Researcher: The target is a DNA-binding helix-turn-helix protein from Bacillota. The site mixes greasy helix faces with charged and hydroxyl-bearing side chains, so a minibinder has to cover hydrocarbon without stranding polar groups.

The target sequence is MELKNRLQIILDEQHLKQKDFAQAIKVTESYVSNMLNGKRKNISESLAVLIEQTYGYSSQWILTGEGERYITQSRIPELSPTKKRLISEIEKMSDAELDAVLVFINSLDDYKKAFNASDKN

The starting binder is SEENQRRIKRLIKLFIRKAKRDRRKIRKLLKNKKSPKNRKKIRKLIKDLEVSAIWVYLNVRELRRGGTLDDPEEGNSIIEVLEKEEAEDQ

Backbone model:
């Protein structure tokens, strides 16, 4: 199974058009089209990890075709605590502006919780 | 390296500015959060900000290790993406 086939599975299962997939992972629509038609046979590890974090597919499976297709949230420690790790590494830079970013990133869950609670009512 | 330190600072600055802009957009939309159109826009903004934060993290980590900025399309790294988004929001 080639990379193009694995990516087509992702698009199909997630009900994504190429345009929407490209926007979600911050690449051009042309880049996605070239992966799906086989002109691009490889993707970067960074991009595979981004797909994993966005949609829950294993970056190893995306890169190589080997291993489990889906991740479990409890089994990906380096990326499951991605928000905590991002916060920790930015804090090491001791930049006062970084404190504002860390507070905002932490508050994203508060926005999601407030929004979802409103939907139930 | 000094170049990587400059890239890290640029990335963080761009991300901070993006987060501030997106927060303002979300707060404005929350004024009428029962609108299905506004709810869809809010979800999209939150998801986009999470994706951007993850991508910034991955690149900062790689640059701190002495690696290179991920640029899968040559000239379309996370720095250029964030700069383009900022220009479009003007």
């Amino acid at each position: 199974m080639e990379l193009k086939n694995r990516l087509q599975i992702i698009l199909d299962e997630q009900h994504l058009k190429q345009k929407d997939f490209a926007q979600a992972i911050k690449v051009t629509e042309s880049y996605v089209s070239n992966m799906l038609n086989g002109k691009r046979k490889n993707i970067s590890e960074s991009l595979a990890v981004l797909i994993e974090q966005t949609y829950g597919y294993s970056s190893q499976w995306i890169l190589t075709g080997e291993g489990e297709r889906y991740i479990t949230q409890s089994r990906i420690p380096e990326l499951s605590p991605t928000k905590k790790r991002l916060i920790s590494e930015i804090e090491k830079m001791s930049d006062a502006e970084l404190d504002a970013v860390l507070v905002f990133i932490n508050s994203l869950d508060d926005y999601k919780k407030a929004f979802n609670a409103s939907d139930k009512n | 390296s000094e170049e990587n330190q400059r890239r890290i600072k640029r990335l963080i600055k761009l991300f901070i500015r993006k987060a501030k802009r997106d927060r303002r957009k979300i707060r404005k939309l929350l004024k009428n959060k029962k609108s299905p159109k506004n709810r869809k826009k809010i979800r999209k903004l939150i998801k986009d900000l999470e994706v951007s934060a993850i991508w910034v993290y991955l690149n900062v980590r790689e640059l701190r290790r002495g690696g290179t900025l991920d640029d899968p399309e040559e000239g379309n790294s996370i720095i250029e993406v964030l700069e383009k988004e900022e220009a479009e929001d003007q």

Modeller: All the structures and effects here come from computational prediction, and none has experimental confirmation. Every swap is in the binder, and each candidate is built on the running best and compared with it.

Researcher: Take V51F/Y57Q, in helix 2. V51 rests against target K26 and L50, while Y57 has no stable partner. Explain what this does to binding.

Modeller: It enhances predicted binding and becomes the running best. F51 adds target I25 to the valine's contacts, and Q57 meets target L79 and Y111. The binder repositions, and its D71 and E73 form salt bridges with target R40. Either swap could be responsible.

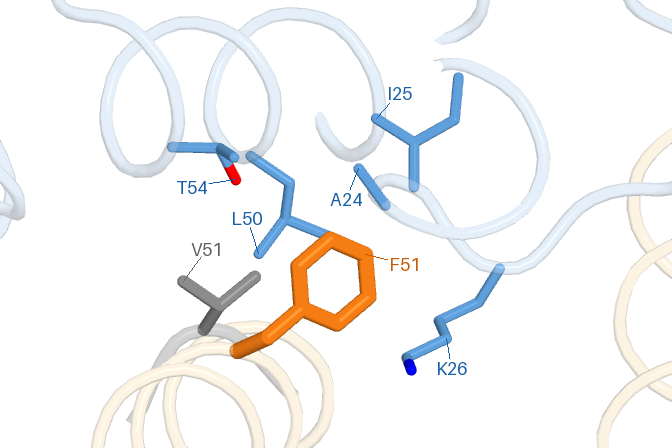
V51F near target I25, K26 and L50, with the old side chain gray, the new one orange and target residues blue. These views use one predicted model apiece and draw its polar contacts as dashes; the discussion ignores those that don't recur across predictions.

Researcher: I16 in helix 1 lies against target K112, and I78 in helix 3 against target V27. Does binding get worse or better with I16A/I78M?

Modeller: Better, the prediction says, so both swaps carry forward. A16 and M78 keep the same partners, and binder E74 loses a hydrogen bond to target Y31. The contacts don't explain the gain.

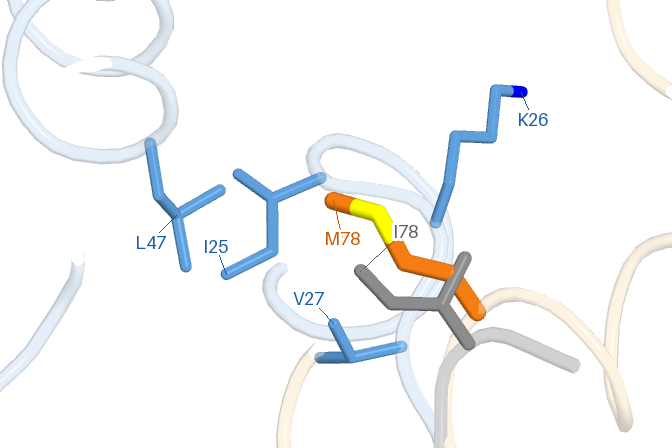
I78M beside target I25, K26, V27 and L47.

Researcher: Loop residue K33 forms a salt bridge with target D95, and S52 in helix 2 has no consistent contact. Say what K33E/S52Y does to the interaction.

Modeller: It loosens the modelled interaction and is set aside. In a shifted pose, E33 hydrogen-bonds to target S118 and Y52 leans on target K26. Reversing the charge forfeits the pairing with the aspartate, a plausible cost, though the tyrosine may contribute.

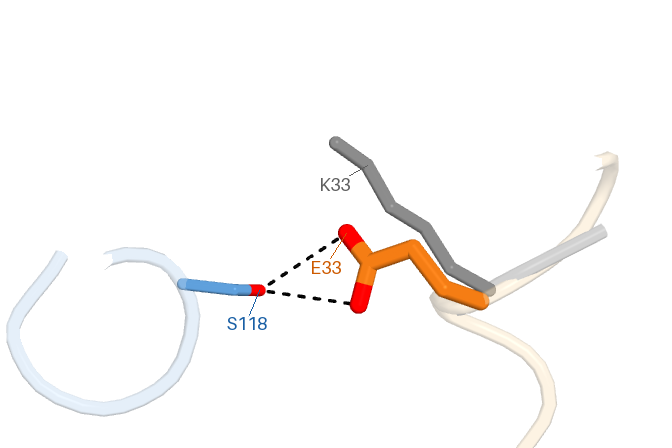
K33E with target S118.

Researcher: In helix 2, D48 pairs with the charge of target K26, and L49 grazes target I105. What does D48I/L49W do to binding?

Modeller: It severely impairs predicted binding and is dropped. No reliable arrangement of the complex emerges. Isoleucine cannot form the salt bridge, and tryptophan may be too bulky, but the effects can't be separated.

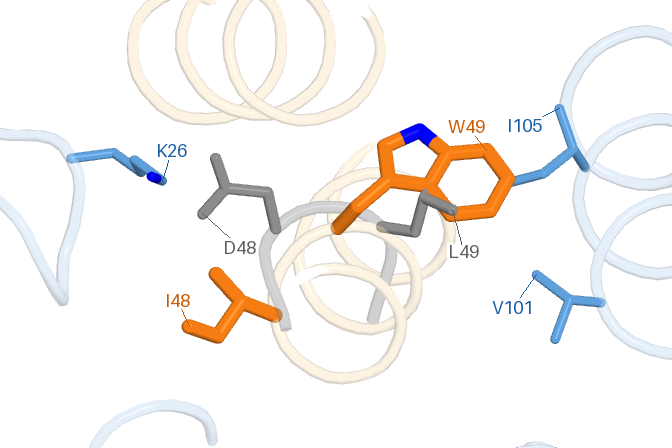
D48I/L49W laid onto the earlier pose, near target K26, V101 and I105.

Researcher: F51 sits against target I25, K26 and L50. Is binding worse or better with F51V, which restores the original residue?

Modeller: Better, by prediction, and this becomes the running best. V51 only brushes target A24, K26, L50 and T54. The binder resettles, with its W55 hydrogen-bonding to the backbone of target I25 and touching target S46. The smaller residue probably lets that tryptophan seat. This also suggests that Y57Q drove the earlier gain, although the rest of the binder has changed since.

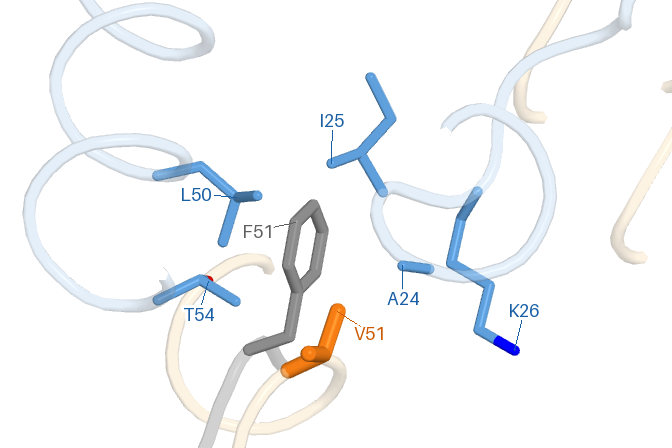
F51V among target A24, I25, K26, L50 and T54.

Researcher: R43, in helix 2, lies against target I90. Say what R43V does to the interaction.

Modeller: It greatly loosens the predicted interaction, so arginine stays. Valine still touches target I90, but the pose moves: binder L58 leaves target L50, and binder R65 loses its salt bridge to target E45. A short, branched side chain may hold the helix differently from arginine's long, flexible one.

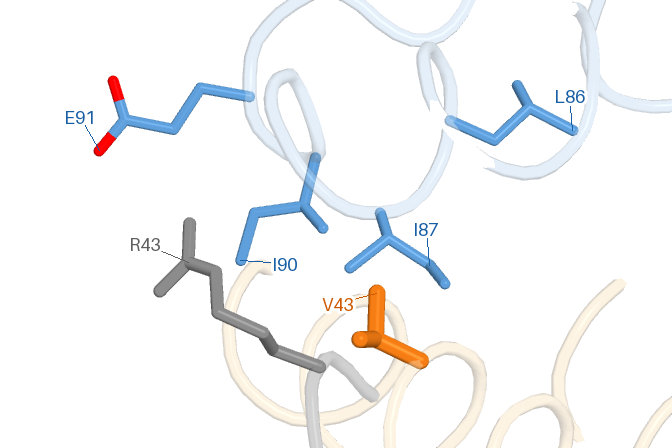
R43V near target L86, I87, I90 and E91.

Researcher: E50, also in helix 2, makes a salt bridge to target K83 and touches target L86. Explain the effect of E50N.

Modeller: It leaves predicted binding about unchanged, and the running best stands. N50 merely skims target L79, while binder R39, V60 and L63 pick up target E91, A114 and S118 respectively. The salt bridge seems dispensable, or those contacts compensate.

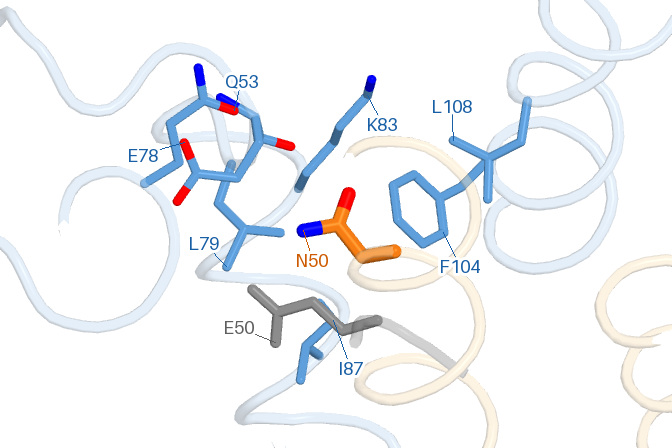
E50N with target Q53, L79, K83 and F104 among its neighbours.

Researcher: E74 in helix 3 hydrogen-bonds to target Y31 and S44 and nestles against target Y31 and L47. Worse or better with E74D?

Modeller: Much worse, the model indicates, so glutamate stays. D74 holds no lasting contact. As the pose shifts, binder D71 loses target R40, and binder S77 loses its bond to the backbone of target T28. Aspartate has the same charge but is one carbon shorter, so reach is probably what matters.

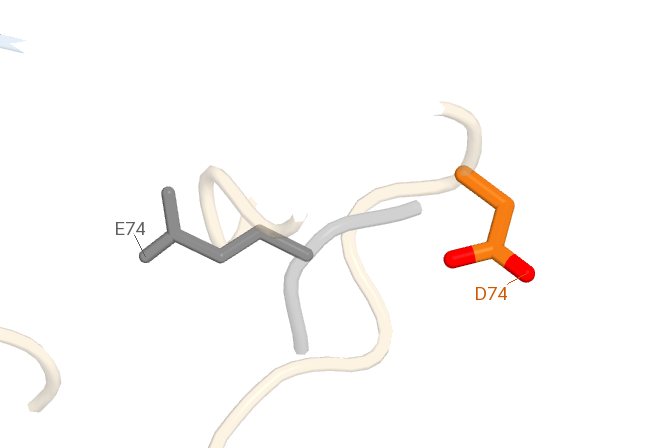
E74D, with no target residue close enough to be drawn.

Researcher: R27 in helix 1 has no regular partner, and Q57 touches target L79. What does R27L/Q57Y do to the interaction?

Modeller: It loosens it sharply in the prediction, and neither swap is kept. Neither new residue finds a stable contact, and the displaced binder loses the bond from its W55 to the target I25 backbone. Tyrosine again fails to engage at 57, which may explain the loss, but R27L could share the blame.

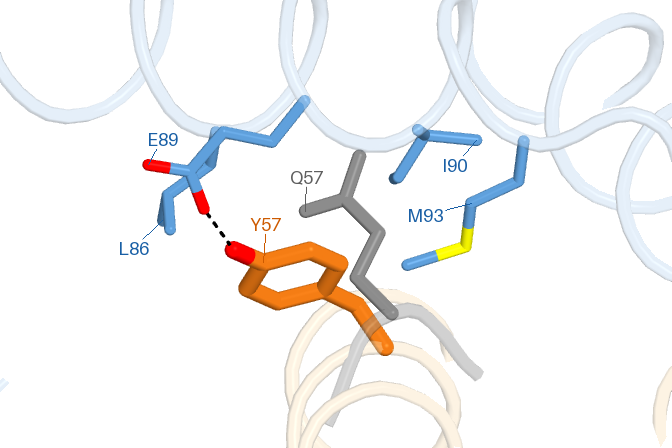
Q57Y near target L86, E89, I90 and M93.

Researcher: I26 in helix 1 just reaches target L98, while L58 in helix 2 covers target S46, V49 and L50. Explain what I26V/L58Q does.

Modeller: It heavily impairs computed binding and is discarded. V26 falls out of contact, and Q58 keeps target S46 and V49 but loses L50. The pose moves, and binder W55 loses its backbone hydrogen bond. A polar amide probably suits this greasy patch poorly, though the two swaps aren't isolated.

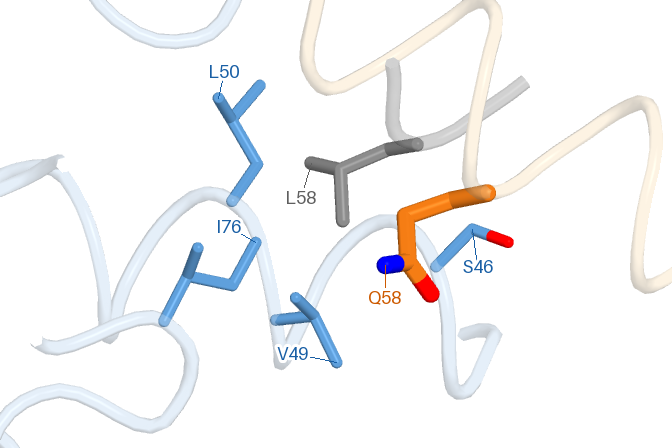
L58Q against target S46, V49, L50 and I76.

Researcher: Loop residue L69 has no settled contact with the target. Is L69Y worse or better?

Modeller: Most likely neither, going by the prediction, so leucine stays. Y69 touches target S44, and a shift brings binder I12, I26 and R39 against target M93, Y111 and F115 respectively. Evidently, added contacts need not improve a design.

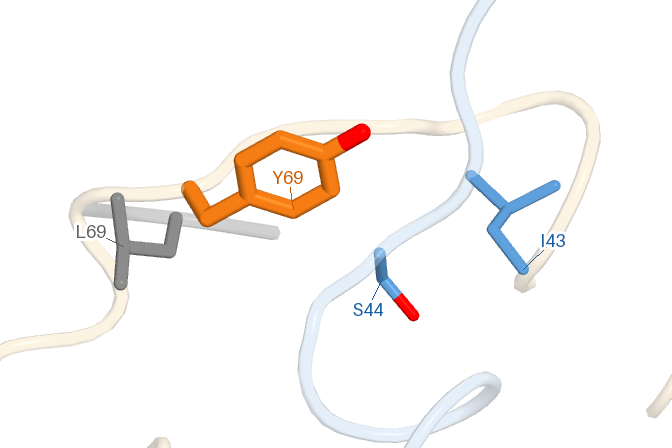
L69Y beside target I43 and S44.

Researcher: In helix 2, I54 rests on target L50 and Q53, and R64 lightly touches target A114. Say what I54M/R64W does to the interaction.

Modeller: It loosens the modelled interaction considerably and is left behind. M54 keeps its partners and adds target I76. W64 hydrogen-bonds to the backbone of target T82 and lies against target T82 and L86. The binder has moved, perhaps to accommodate the large ring, but the contacts alone don't account for the loss.

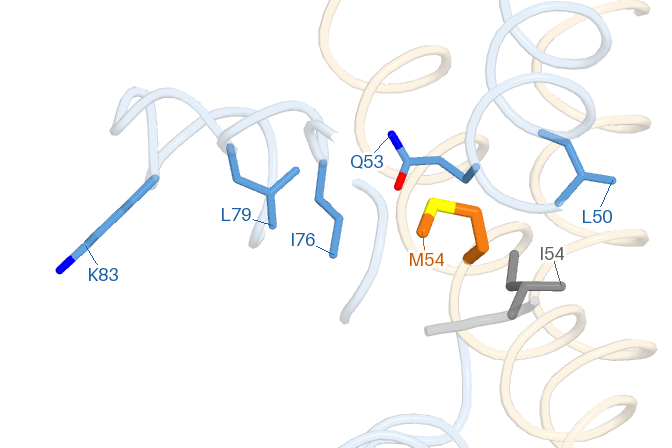
I54M among target L50, Q53, I76, L79 and K83.

Researcher: R61 in helix 2 skims target E45, S46, V49 and I76. S77 in helix 3 hydrogen-bonds to target T28, at both backbone and side chain, and touches target Y31. What does R61Y/S77P do to binding?

Modeller: It drastically impairs predicted binding and goes no further. The complex has no dependable pose. Proline removes the hydroxyl and tends to break helices, making it the likelier culprit, though R61Y isn't cleared.

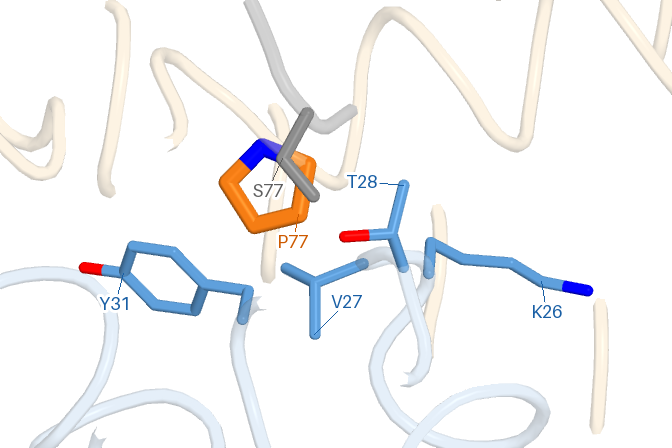
S77P laid onto the earlier pose, near target K26, V27, T28 and Y31.

Researcher: E74 engages target Y31, S44 and L47, and M78 now only brushes target K26 and V27. Does binding get worse or better with E74Q/M78R?

Modeller: Far worse, as modelled, so neither is adopted. Q74 preserves the glutamate's contacts, consistent with length mattering there. R78 hydrogen-bonds to the backbone of target I25 and K26, but the pose shifts and binder V81 loses target K26. The cost could come from removing the negative charge at 74, from placing a positive one beside that lysine, or both.

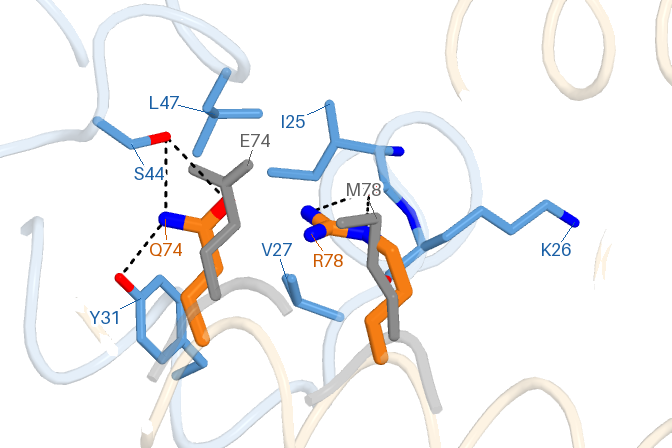
E74Q/M78R with target I25, K26, V27, Y31, S44 and L47.

Researcher: K9, in helix 1, lies on target F115. Say what K9N does to the interaction.

Modeller: The predicted interaction is far looser, so lysine stays. No trustworthy pose remains to inspect. Lysine's long hydrocarbon stem can cover an aromatic ring, whereas asparagine is short and less favorable in a helix. Either difference could matter.

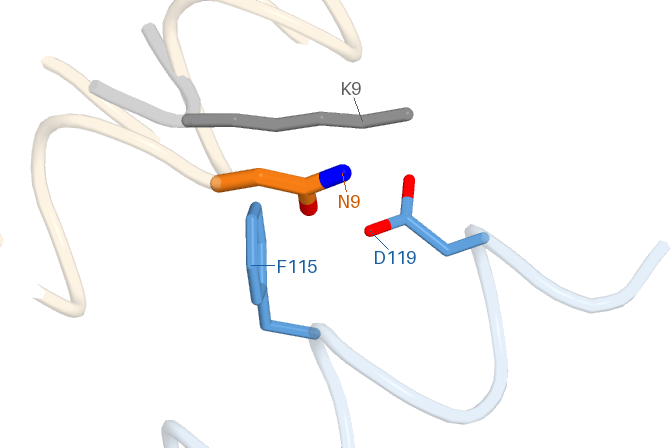
K9N laid onto the earlier pose, near target F115 and D119.

Researcher: Q57 sits against target L79. Explain what Q57V does to binding.

Modeller: It strongly impairs predicted binding, and glutamine is retained. V57 meets target L86 instead, and in the altered pose binder F15, L58 and E80 lose target K26, L50 and T28 respectively. Since this swap comes alone, position 57 itself matters, possibly by setting how helix 2 lies on the target.

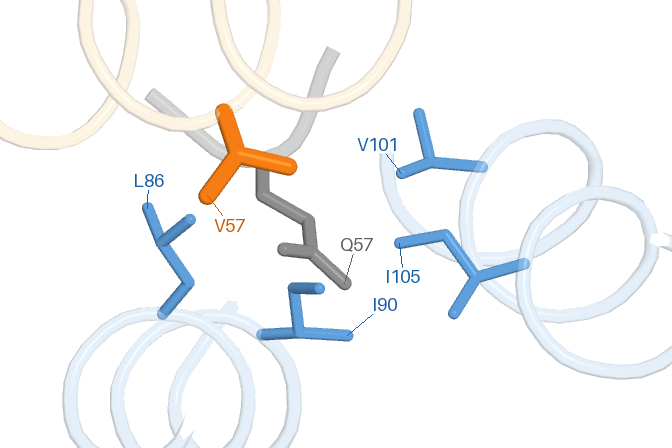
Q57V near target L86, I90, V101 and I105.

Researcher: E50 contacts target K83 and L86. W55 bonds to the target I25 backbone and spreads over target S46, L47 and L50. Worse or better with E50I/W55Q?

Modeller: Much worse, by prediction, and the pair is rejected. The binder finds no convincing placement. Position 50 tolerates asparagine, so suspicion falls on losing the tryptophan's broad ring, although isoleucine at 50 may carry its own cost.

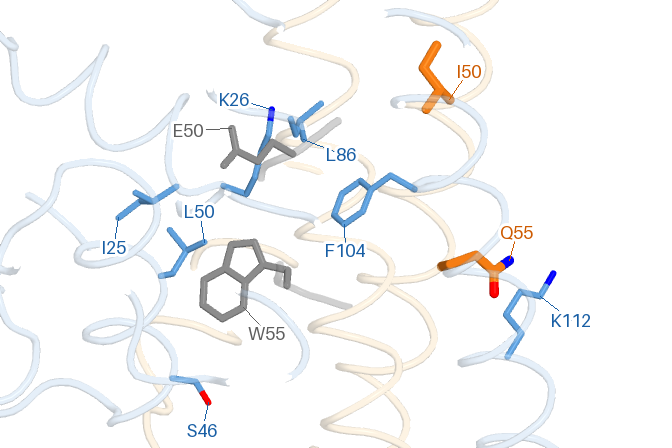
E50I/W55Q laid onto the earlier pose, with target I25, K26, S46, L50 and L86.

Researcher: Q57 touches target L79, and R61 has glancing contacts with target E45, S46, V49 and I76. What does Q57L/R61M do to the interaction?

Modeller: It loosens the computed interaction severely and isn't carried forward. Again there is no credible pose. Tyrosine, valine and leucine at 57 all appear in poorer candidates, suggesting a preference for a slender, polar side chain, though losing R61 may also hurt.

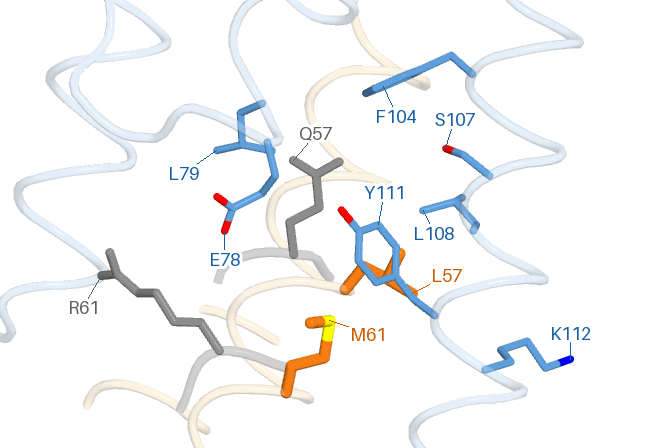
Q57L/R61M laid onto the earlier pose, near target E78, L79, L108 and Y111.

Researcher: Which design comes out best overall?

Modeller: The one carrying I16A/Y57Q/I78M, with position 51 back to valine. Its predicted binding is far better than the starting binder's, and its interface is modelled with confidence.

Its sequence is SEENQRRIKRLIKLFARKAKRDRRKIRKLLKNKKSPKNRKKIRKLIKDLEVSAIWVQLNVRELRRGGTLDDPEEGNSMIEVLEKEEAEDQ

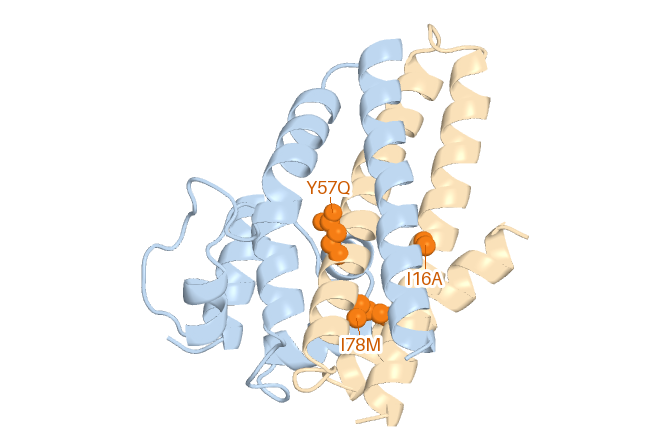
The whole final complex, target pale blue and binder pale orange, with side chains that differ from the start as orange spheres.

Researcher: What does this target want from a binder?

Modeller: The predictions favor nonpolar coverage of target L50 and its neighbours by binder I54, W55 and L58, with a small valine at 51 and glutamine at 57 against target L79. They favor long side chains at binder K9 and R43, lying on target F115 and I90. In helix 3, they favor a full-length glutamate at 74 to reach target Y31 and S44.

The best model also has binder S77 hydrogen-bonded to target T28, and binder K33 and D48 paired with target D95 and K26. Those residues, like I54, W55 and L58, change only alongside other swaps, so their individual importance is less certain. Binder positions 50 and 69 show some tolerance. The predictions argue against shortening 9, 43 or 74, against a bulky ring at 51 or a hydrophobic residue at 57, and against trading the established pose for extra contacts.